Student: A leucine on one strand of our target is touched by both chains of the starting antibody Fv. The target is a DUF1876 domain-containing protein from Antrihabitans stalactiti.

Target: MKITSVEILLDKNGNDTRAVARLRPDGAPATIGTGLANLSRTDADSPENIEKLATARALVDLAEQLFETVDSANALPTGWSY

Starting Fv: VH: EVQLVESGGGLIQPGGSLRLSCAASGLTISSRIMSWVRQAPGKGLEWVSVIYTAGEIAYADSVKGRFTISRDNSKNTLYLQMNSLRAEDTAVYYCARLFSQRDSWGQGTLVTVSS VL: DIQMTQSPSSLSASVGDRVTITCQASQDDYILLNWYQQKPGKAPKLLIYDDDDLQTGVPSRFSGSGSGTDFTFTISSLQPEDIATYYCQQLSSFPLTFGQGTRLEIK

Here is the predicted structure of the unmutated complex.
Amino acid sequence: MKITSVEILLDKNGNDTRAVARLRPDGAPATIGTGLANLSRTDADSPENIEKLATARALVDLAEQLFETVDSANALPTGWSY
Amino acid sequence: EVQLVESGGGLIQPGGSLRLSCAASGLTISSRIMSWVRQAPGKGLEWVSVIYTAGEIAYADSVKGRFTISRDNSKNTLYLQMNSLRAEDTAVYYCARLFSQRDSWGQGTLVTVSS
Amino acid sequence: DIQMTQSPSSLSASVGDRVTITCQASQDDYILLNWYQQKPGKAPKLLIYDDDDLQTGVPSRFSGSGSGTDFTFTISSLQPEDIATYYCQQLSSFPLTFGQGTRLEIK
Repeated sequence: MKITSVEILLDKNGNDTRAVARLRPDGAPATIGTGLANLSRTDADSPENIEKLATARALVDLAEQLFETVDSANALPTGWSY
Repeated sequence: EVQLVESGGGLIQPGGSLRLSCAASGLTISSRIMSWVRQAPGKGLEWVSVIYTAGEIAYADSVKGRFTISRDNSKNTLYLQMNSLRAEDTAVYYCARLFSQRDSWGQGTLVTVSS
Repeated sequence: DIQMTQSPSSLSASVGDRVTITCQASQDDYILLNWYQQKPGKAPKLLIYDDDDLQTGVPSRFSGSGSGTDFTFTISSLQPEDIATYYCQQLSSFPLTFGQGTRLEIK
């Protein structure tokens, strides 16, 4: 069993929250995803929801960056989202 | 192989408007964080704007209210609408992925704002 | 705004020399830092991201280090093809500011 971790940094500036997701397996260069959430009429009704949204967007970006590092014909196409 | 190709630069008078385009191949613009960066002749690099994958946008203070970043996903193209142009906006404008571990910059398009 | 003070503004060195360029951030925020190489008439090229991670295909003679507000870029053994202007950029706080650049020449 191998444990791999993702470090999430959250940084707030005014109405903007940024997340940085960093994956660094076995001392290799990191793969990094970033996400931004700012106040919107539909999504930003609490500080906790803004942080969750920024984090989720960083994790989606991290996944997209990881796909770019895969040297396989079976890599998922860009534009993956949930 | 990723290519980013900027176009739409040229000579314009102060107060005028231009729209820059960045056509992408080998990547999908809508699934990437994309930026505009400019470089005045003989000067350093200056960040202009960014658009995130979910549509969140930020601008440098020097262009806020005058420039608008956008994209057209059906054309796989990033845009920079530049209004109320000033002499200090004279620069080569690059589109780039700044939050990427893989180098992705266009070759730039020159905007000259002069009477 | 976080200002990035890059030094020196220019330097000249011989092939084989160790070259060091520094960037200092005006604020002690958690800094996500990139280093770029730009040759005349060309777009910048990413060399180092996240302070010290080498971009794929970048020679191992290039390295980055730093903590807090002080960041260092090093070429361990200067090569003729390393003639360029080098920039740091912080990606931690908007505006995403660059250092002023360091022009590197070979003696």

How should I read the results?

Tutor: As predictions, since every structure and outcome is computed, with no affinity measurements behind it. Numbering is sequential along each chain. Antibody residues are marked heavy or light, and unmarked ones belong to the target. Each mutant is compared with the parent sequence, meaning the best design so far.

Student: Heavy Y52 rests on G35 and that leucine, L36. Heavy E56 touches L36 and forms a salt bridge with R57. What does heavy Y52K + heavy E56D do?

Tutor: Predicted affinity falls sharply, and no reliable pose emerges. Lysine lacks a flat ring to lay against the strand, and the shorter aspartate may not reach R57. Either could be responsible.

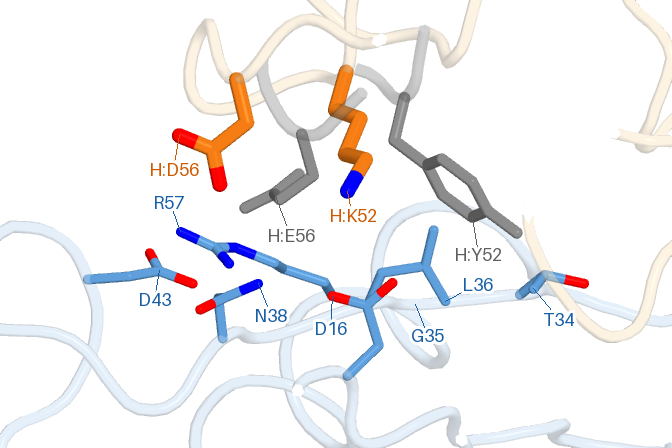
Heavy Y52K + heavy E56D, with old side chains gray, new ones orange, and target residues, including G35, L36 and R57, blue. Throughout, dashed lines are the polar contacts of just the one model drawn; the text follows the consensus of the predictions, so the two can differ.

Student: What about heavy A54L + heavy E56Q + light Y49D? Heavy A54 and E56 both meet R57, while light Y49 lies against A30 and I32 and hydrogen-bonds to the A30 backbone.

Tutor: Computed binding goes far down. The placement is uncertain, but neutralizing the partner of R57 and putting a charge beside nonpolar I32 are both plausible costs.

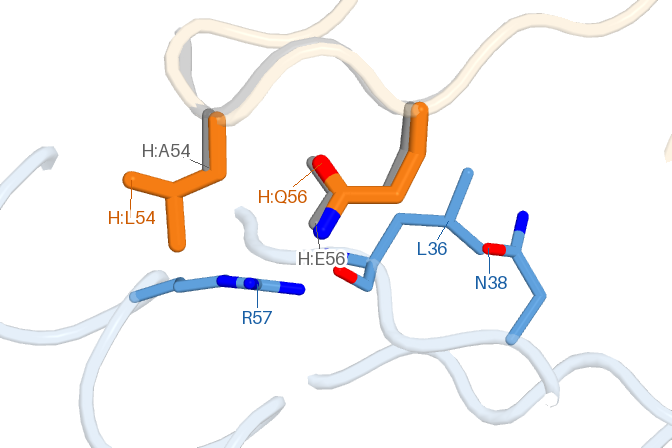
Heavy A54L + heavy E56Q, overlaid on the parent's pose near L36, N38 and R57.

Student: Heavy R32 pairs with E64 and E68, heavy Y52 covers G35 and L36, and light D50 pairs with R22 and R24. How does heavy R32S + heavy Y52R + light D50E fare?

Tutor: The predicted effect is strongly negative, with no trustworthy pose to inspect. A charge disappears, a ring is lost and an acid lengthens, so the causes cannot be separated.

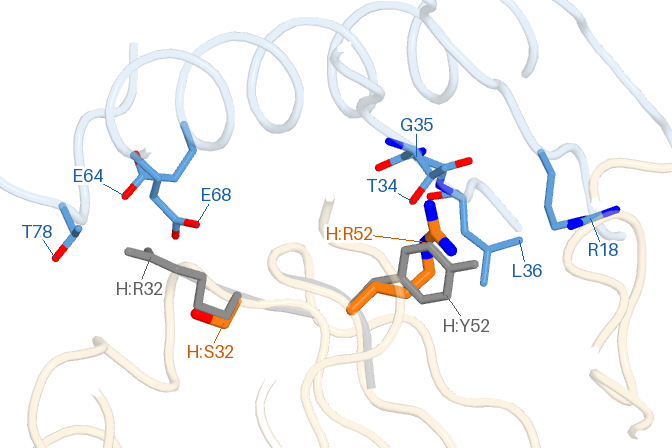
Heavy R32S + heavy Y52R, overlaid on the parent's pose near G35, L36, E64 and E68.

Student: Take heavy F99Y + heavy R102E. The phenylalanine sits on T34 and bonds through its backbone to Q65, and the arginine bonds to the E68 backbone.

Tutor: Predicted binding is essentially unchanged, so the parent sequence stays. Heavy Y99 still covers T34, heavy E102 only grazes E68, and heavy R97 gains a hydrogen bond to Q65. Heavy R102 appears dispensable in this combination.

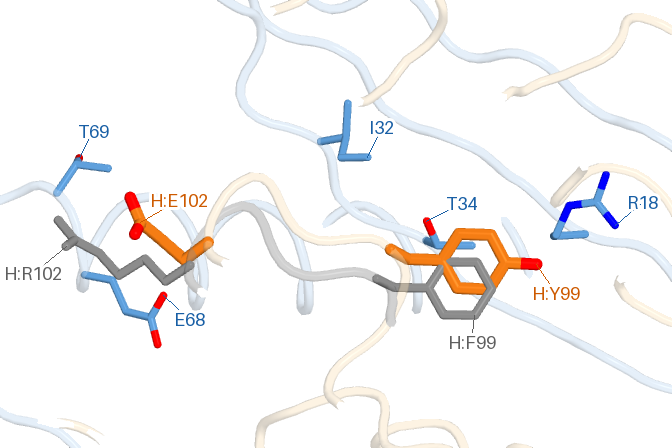
Heavy F99Y + heavy R102E beside I32, T34 and E68.

Student: And heavy Y52H + light Y30K + light D53E? Besides the ring on G35 and L36, this changes light Y30, which contacts L9 and R22, and light D53, which meets R24, P29 and A30.

Tutor: Predicted affinity falls steeply, and the new contacts cannot be assigned. Losing two tyrosines may strip packing surface from both chains.

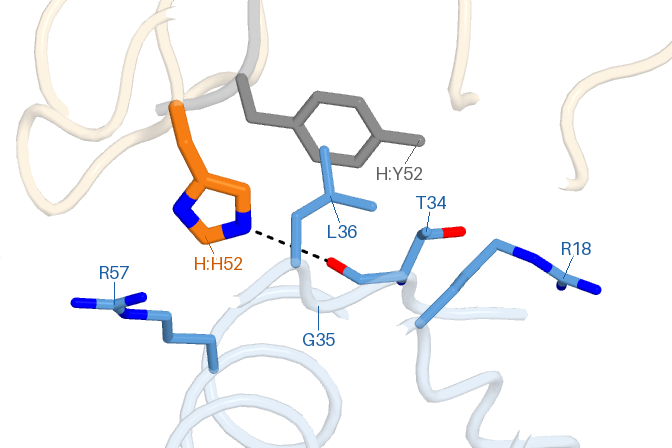
Heavy Y52H near T34, G35 and L36.

Student: Suppose we use heavy S31A + heavy Y52H. Heavy S31 only brushes E64 and G79.

Tutor: Predicted binding is reduced, again without a dependable pose. Since the serine touches so little, I suspect that the smaller, more polar histidine covers the strand poorly, although it is not tested alone.

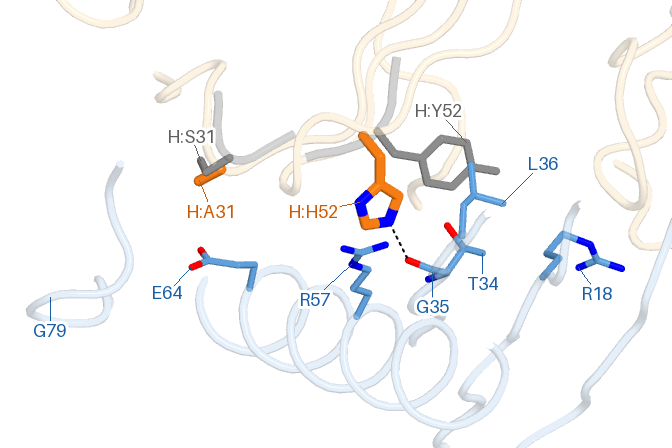
Heavy S31A + heavy Y52H with G35, L36, E64 and G79.

Student: Heavy I33 leans on T34, heavy R102 on E68, and light Y49 on A30 and I32. What happens with heavy I33F + heavy R102S + light Y49G?

Tutor: Computed binding goes down heavily, leaving the complex poorly defined. Phenylalanine might crowd T34, while glycine removes the ring that covers A30 and I32.

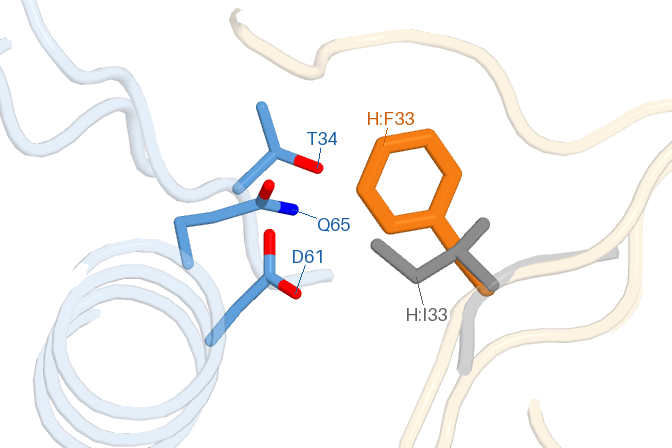
Heavy I33F beside T34, D61 and Q65.

Student: How about heavy A54Y + light D53N? The alanine touches R57. The aspartate forms a salt bridge with R24, touches P29 and bonds to the A30 backbone.

Tutor: Predicted affinity rises, and this mutant becomes the parent sequence. Heavy Y54 lies against R57 and adds a hydrogen bond to the L36 backbone. Light N53 keeps the A30 bond and hydrogen-bonds to R24. New salt bridges join light D52 to R24 and heavy E56 to R41, though some heavy-chain packing is lost. Tyrosine's reach may help while a neighboring acid takes over R24, but neither replacement can be credited alone.

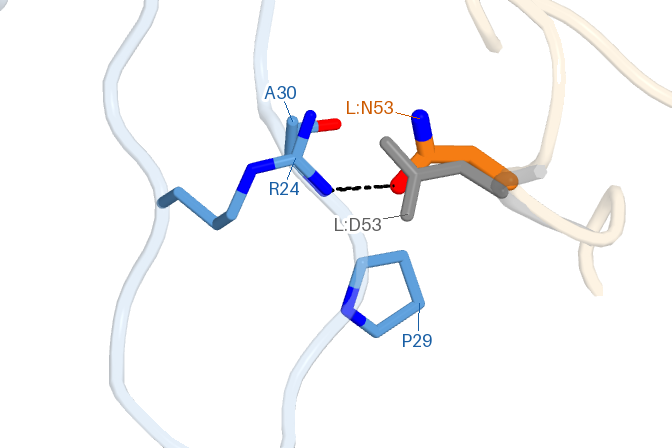
Light D53N with R24, P29 and A30.

Student: Now heavy I33 just skims T34 and D61, and heavy R97 pairs with E68. What does heavy I33S + heavy R97P give?

Tutor: A large negative predicted effect. Neither new residue holds a lasting contact, and heavy R32 loses its salt bridge to E64. Proline may also distort the base of the heavy chain's third binding loop.

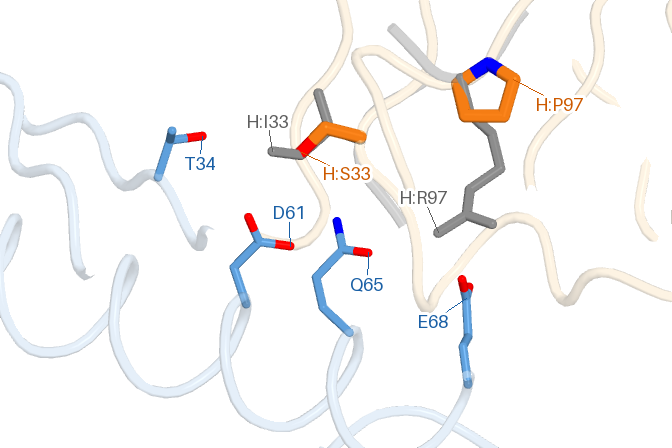
Heavy I33S + heavy R97P near T34, D61, Q65 and E68.

Student: Heavy T28 touches T78. Light D29 bonds through its backbone to R18 but sits near D11, another acid. What of heavy T28V + light D29Y?

Tutor: Computed binding stays about level, and neither replacement is kept. Light Y29 lies against D11 and hydrogen-bonds to it, while heavy V28 loses T78. Relief of the repulsion may be offset by the lost contacts.

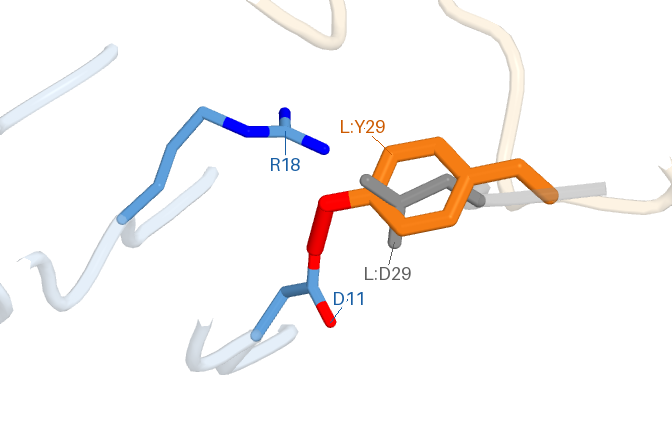
Light D29Y beside D11 and R18.

Student: Consider heavy R32H + heavy Q101V + light L91D. The arginine pairs with E64 and E68, the glutamine meets T31 and the Q65 backbone, and the leucine has no stable contact.

Tutor: Predicted binding is improved, so all three enter the parent sequence. The pose shifts. Heavy V101 nestles against Q65, E68 and T69 on the helix, with a backbone hydrogen bond to Q65. Light D91 makes a salt bridge and a backbone hydrogen bond to R18, and heavy Y52 gains a bond to T34. Together these seem to outweigh the salt bridges lost at heavy positions 32 and 97.

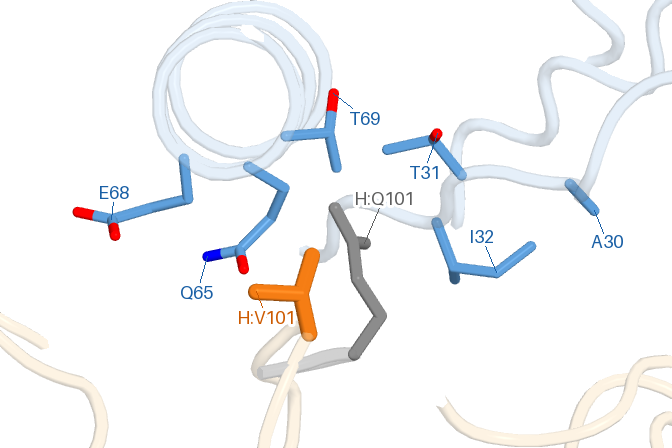
Heavy Q101V among T31, Q65, E68 and T69.

Student: What follows from heavy I33N + light D50Q + light D52R? Heavy I33 still skims T34 and D61, light D50 pairs with R22 and R24, and light D52 with R24.

Tutor: Predicted affinity falls a long way. Heavy N33 remains marginal, light Q50 touches R22 and I32 without salt bridges, and light R52 disengages. The likeliest cause is the loss of negative charge facing the two target arginines.

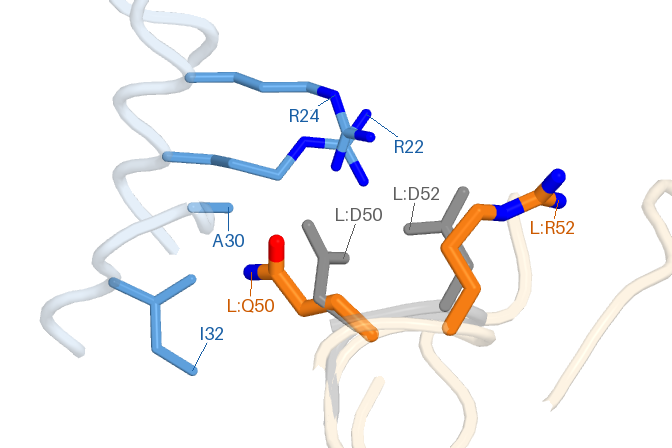
Light D50Q + light D52R near R22, R24, A30 and I32.

Student: And heavy S31K + light Y30H? The serine grazes T78, and the tyrosine rests on L9.

Tutor: The predicted effect is roughly neutral, and the parent sequence stands. Lysine still grazes T78 and histidine still rests on L9, which suggests that a smaller ring suffices there.

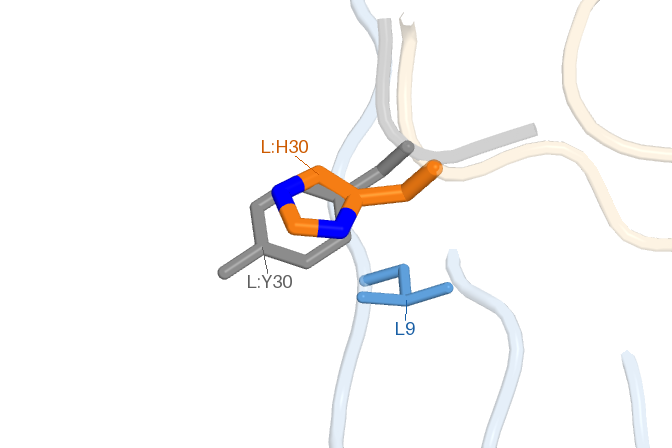
Light Y30H beside L9.

Student: Heavy Y54 meets L36 and R57, heavy F99 covers T34, and heavy V101 sits on the helix. How does heavy Y54A + heavy F99L + heavy V101Q compare?

Tutor: Computed binding goes down. Heavy A54 and L99 make only glancing contacts, heavy Q101 turns to T31 and I32, and heavy E56 loses A37 and N38. Looser packing on both strand and helix probably contributes.

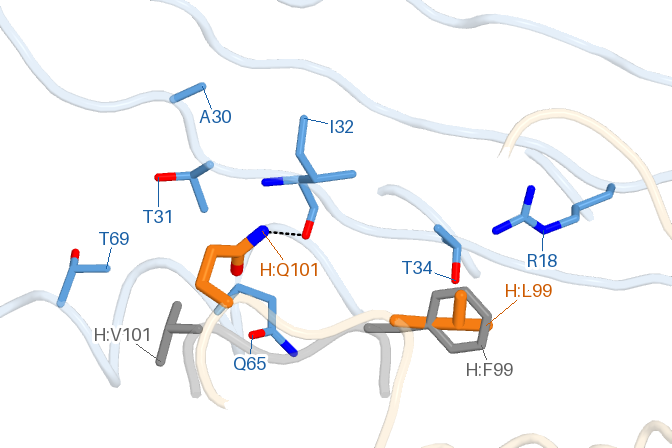
Heavy F99L + heavy V101Q with T31, I32, T34, Q65 and T69.

Student: What about heavy Y52R + heavy V101E? The tyrosine spans T34, G35 and L36, and the valine touches Q65, E68 and T69.

Tutor: Predicted binding is greatly reduced, and no pose is convincing. Arginine may fit the strand poorly, and E68 could repel the glutamate.

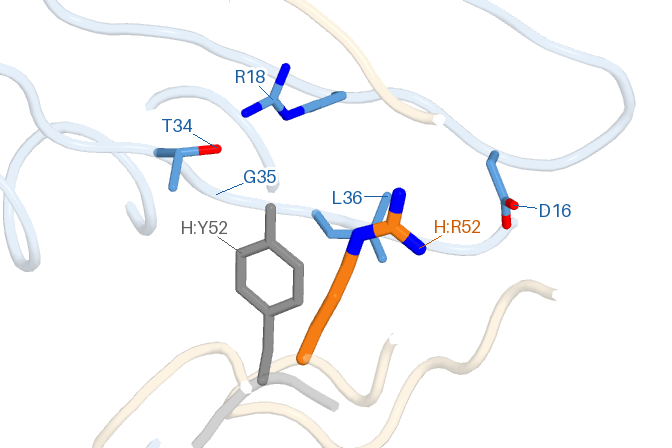
Heavy Y52R, overlaid on the parent's pose near R18, T34, G35 and L36.

Student: Which design comes out best?

Tutor: The one carrying heavy R32H + heavy A54Y + heavy Q101V + light D53N + light L91D. Its predicted binding is greatly improved over the start, and its modelled interface is moderately confident.

Final Fv: VH: EVQLVESGGGLIQPGGSLRLSCAASGLTISSHIMSWVRQAPGKGLEWVSVIYTYGEIAYADSVKGRFTISRDNSKNTLYLQMNSLRAEDTAVYYCARLFSVRDSWGQGTLVTVSS VL: DIQMTQSPSSLSASVGDRVTITCQASQDDYILLNWYQQKPGKAPKLLIYDDDNLQTGVPSRFSGSGSGTDFTFTISSLQPEDIATYYCQQDSSFPLTFGQGTRLEIK

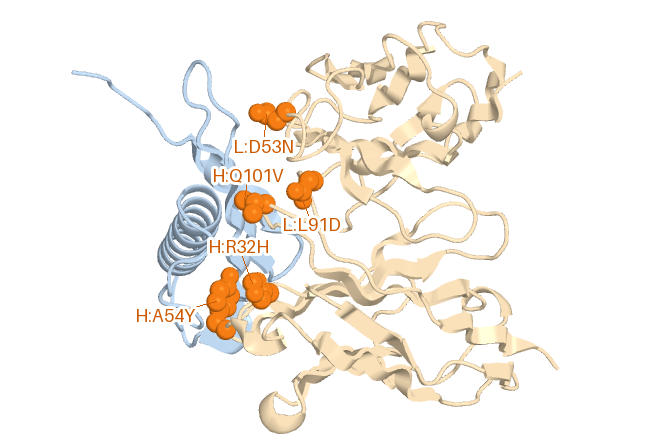
The whole final complex, with the target pale blue, the binder pale orange, and side chains that differ from the start as orange spheres.

Student: So what does this target want from a binder?

Tutor: The predictions favor aromatic rings along the strand from T34 to L36, supplied by heavy Y52, Y54 and F99, with tyrosine apparently tolerated at heavy 99. Light F94 adds packing on R18 and L36, and light Y49 covers A30. They also favor acids facing the target's arginines: heavy E56 for R41 and R57, light D50 for R22 and R24, light D52 for R24, and light D91 for R18. Against the helix around Q65, they lean toward a compact nonpolar residue such as heavy V101.

They disfavor lysine, arginine or histidine at heavy 52, removing the ring at light 49, neutralizing or reversing the acids at heavy 56 and light 50 and 52, and proline at heavy 97. Every mutant combines replacements, so each single-position preference remains an inference.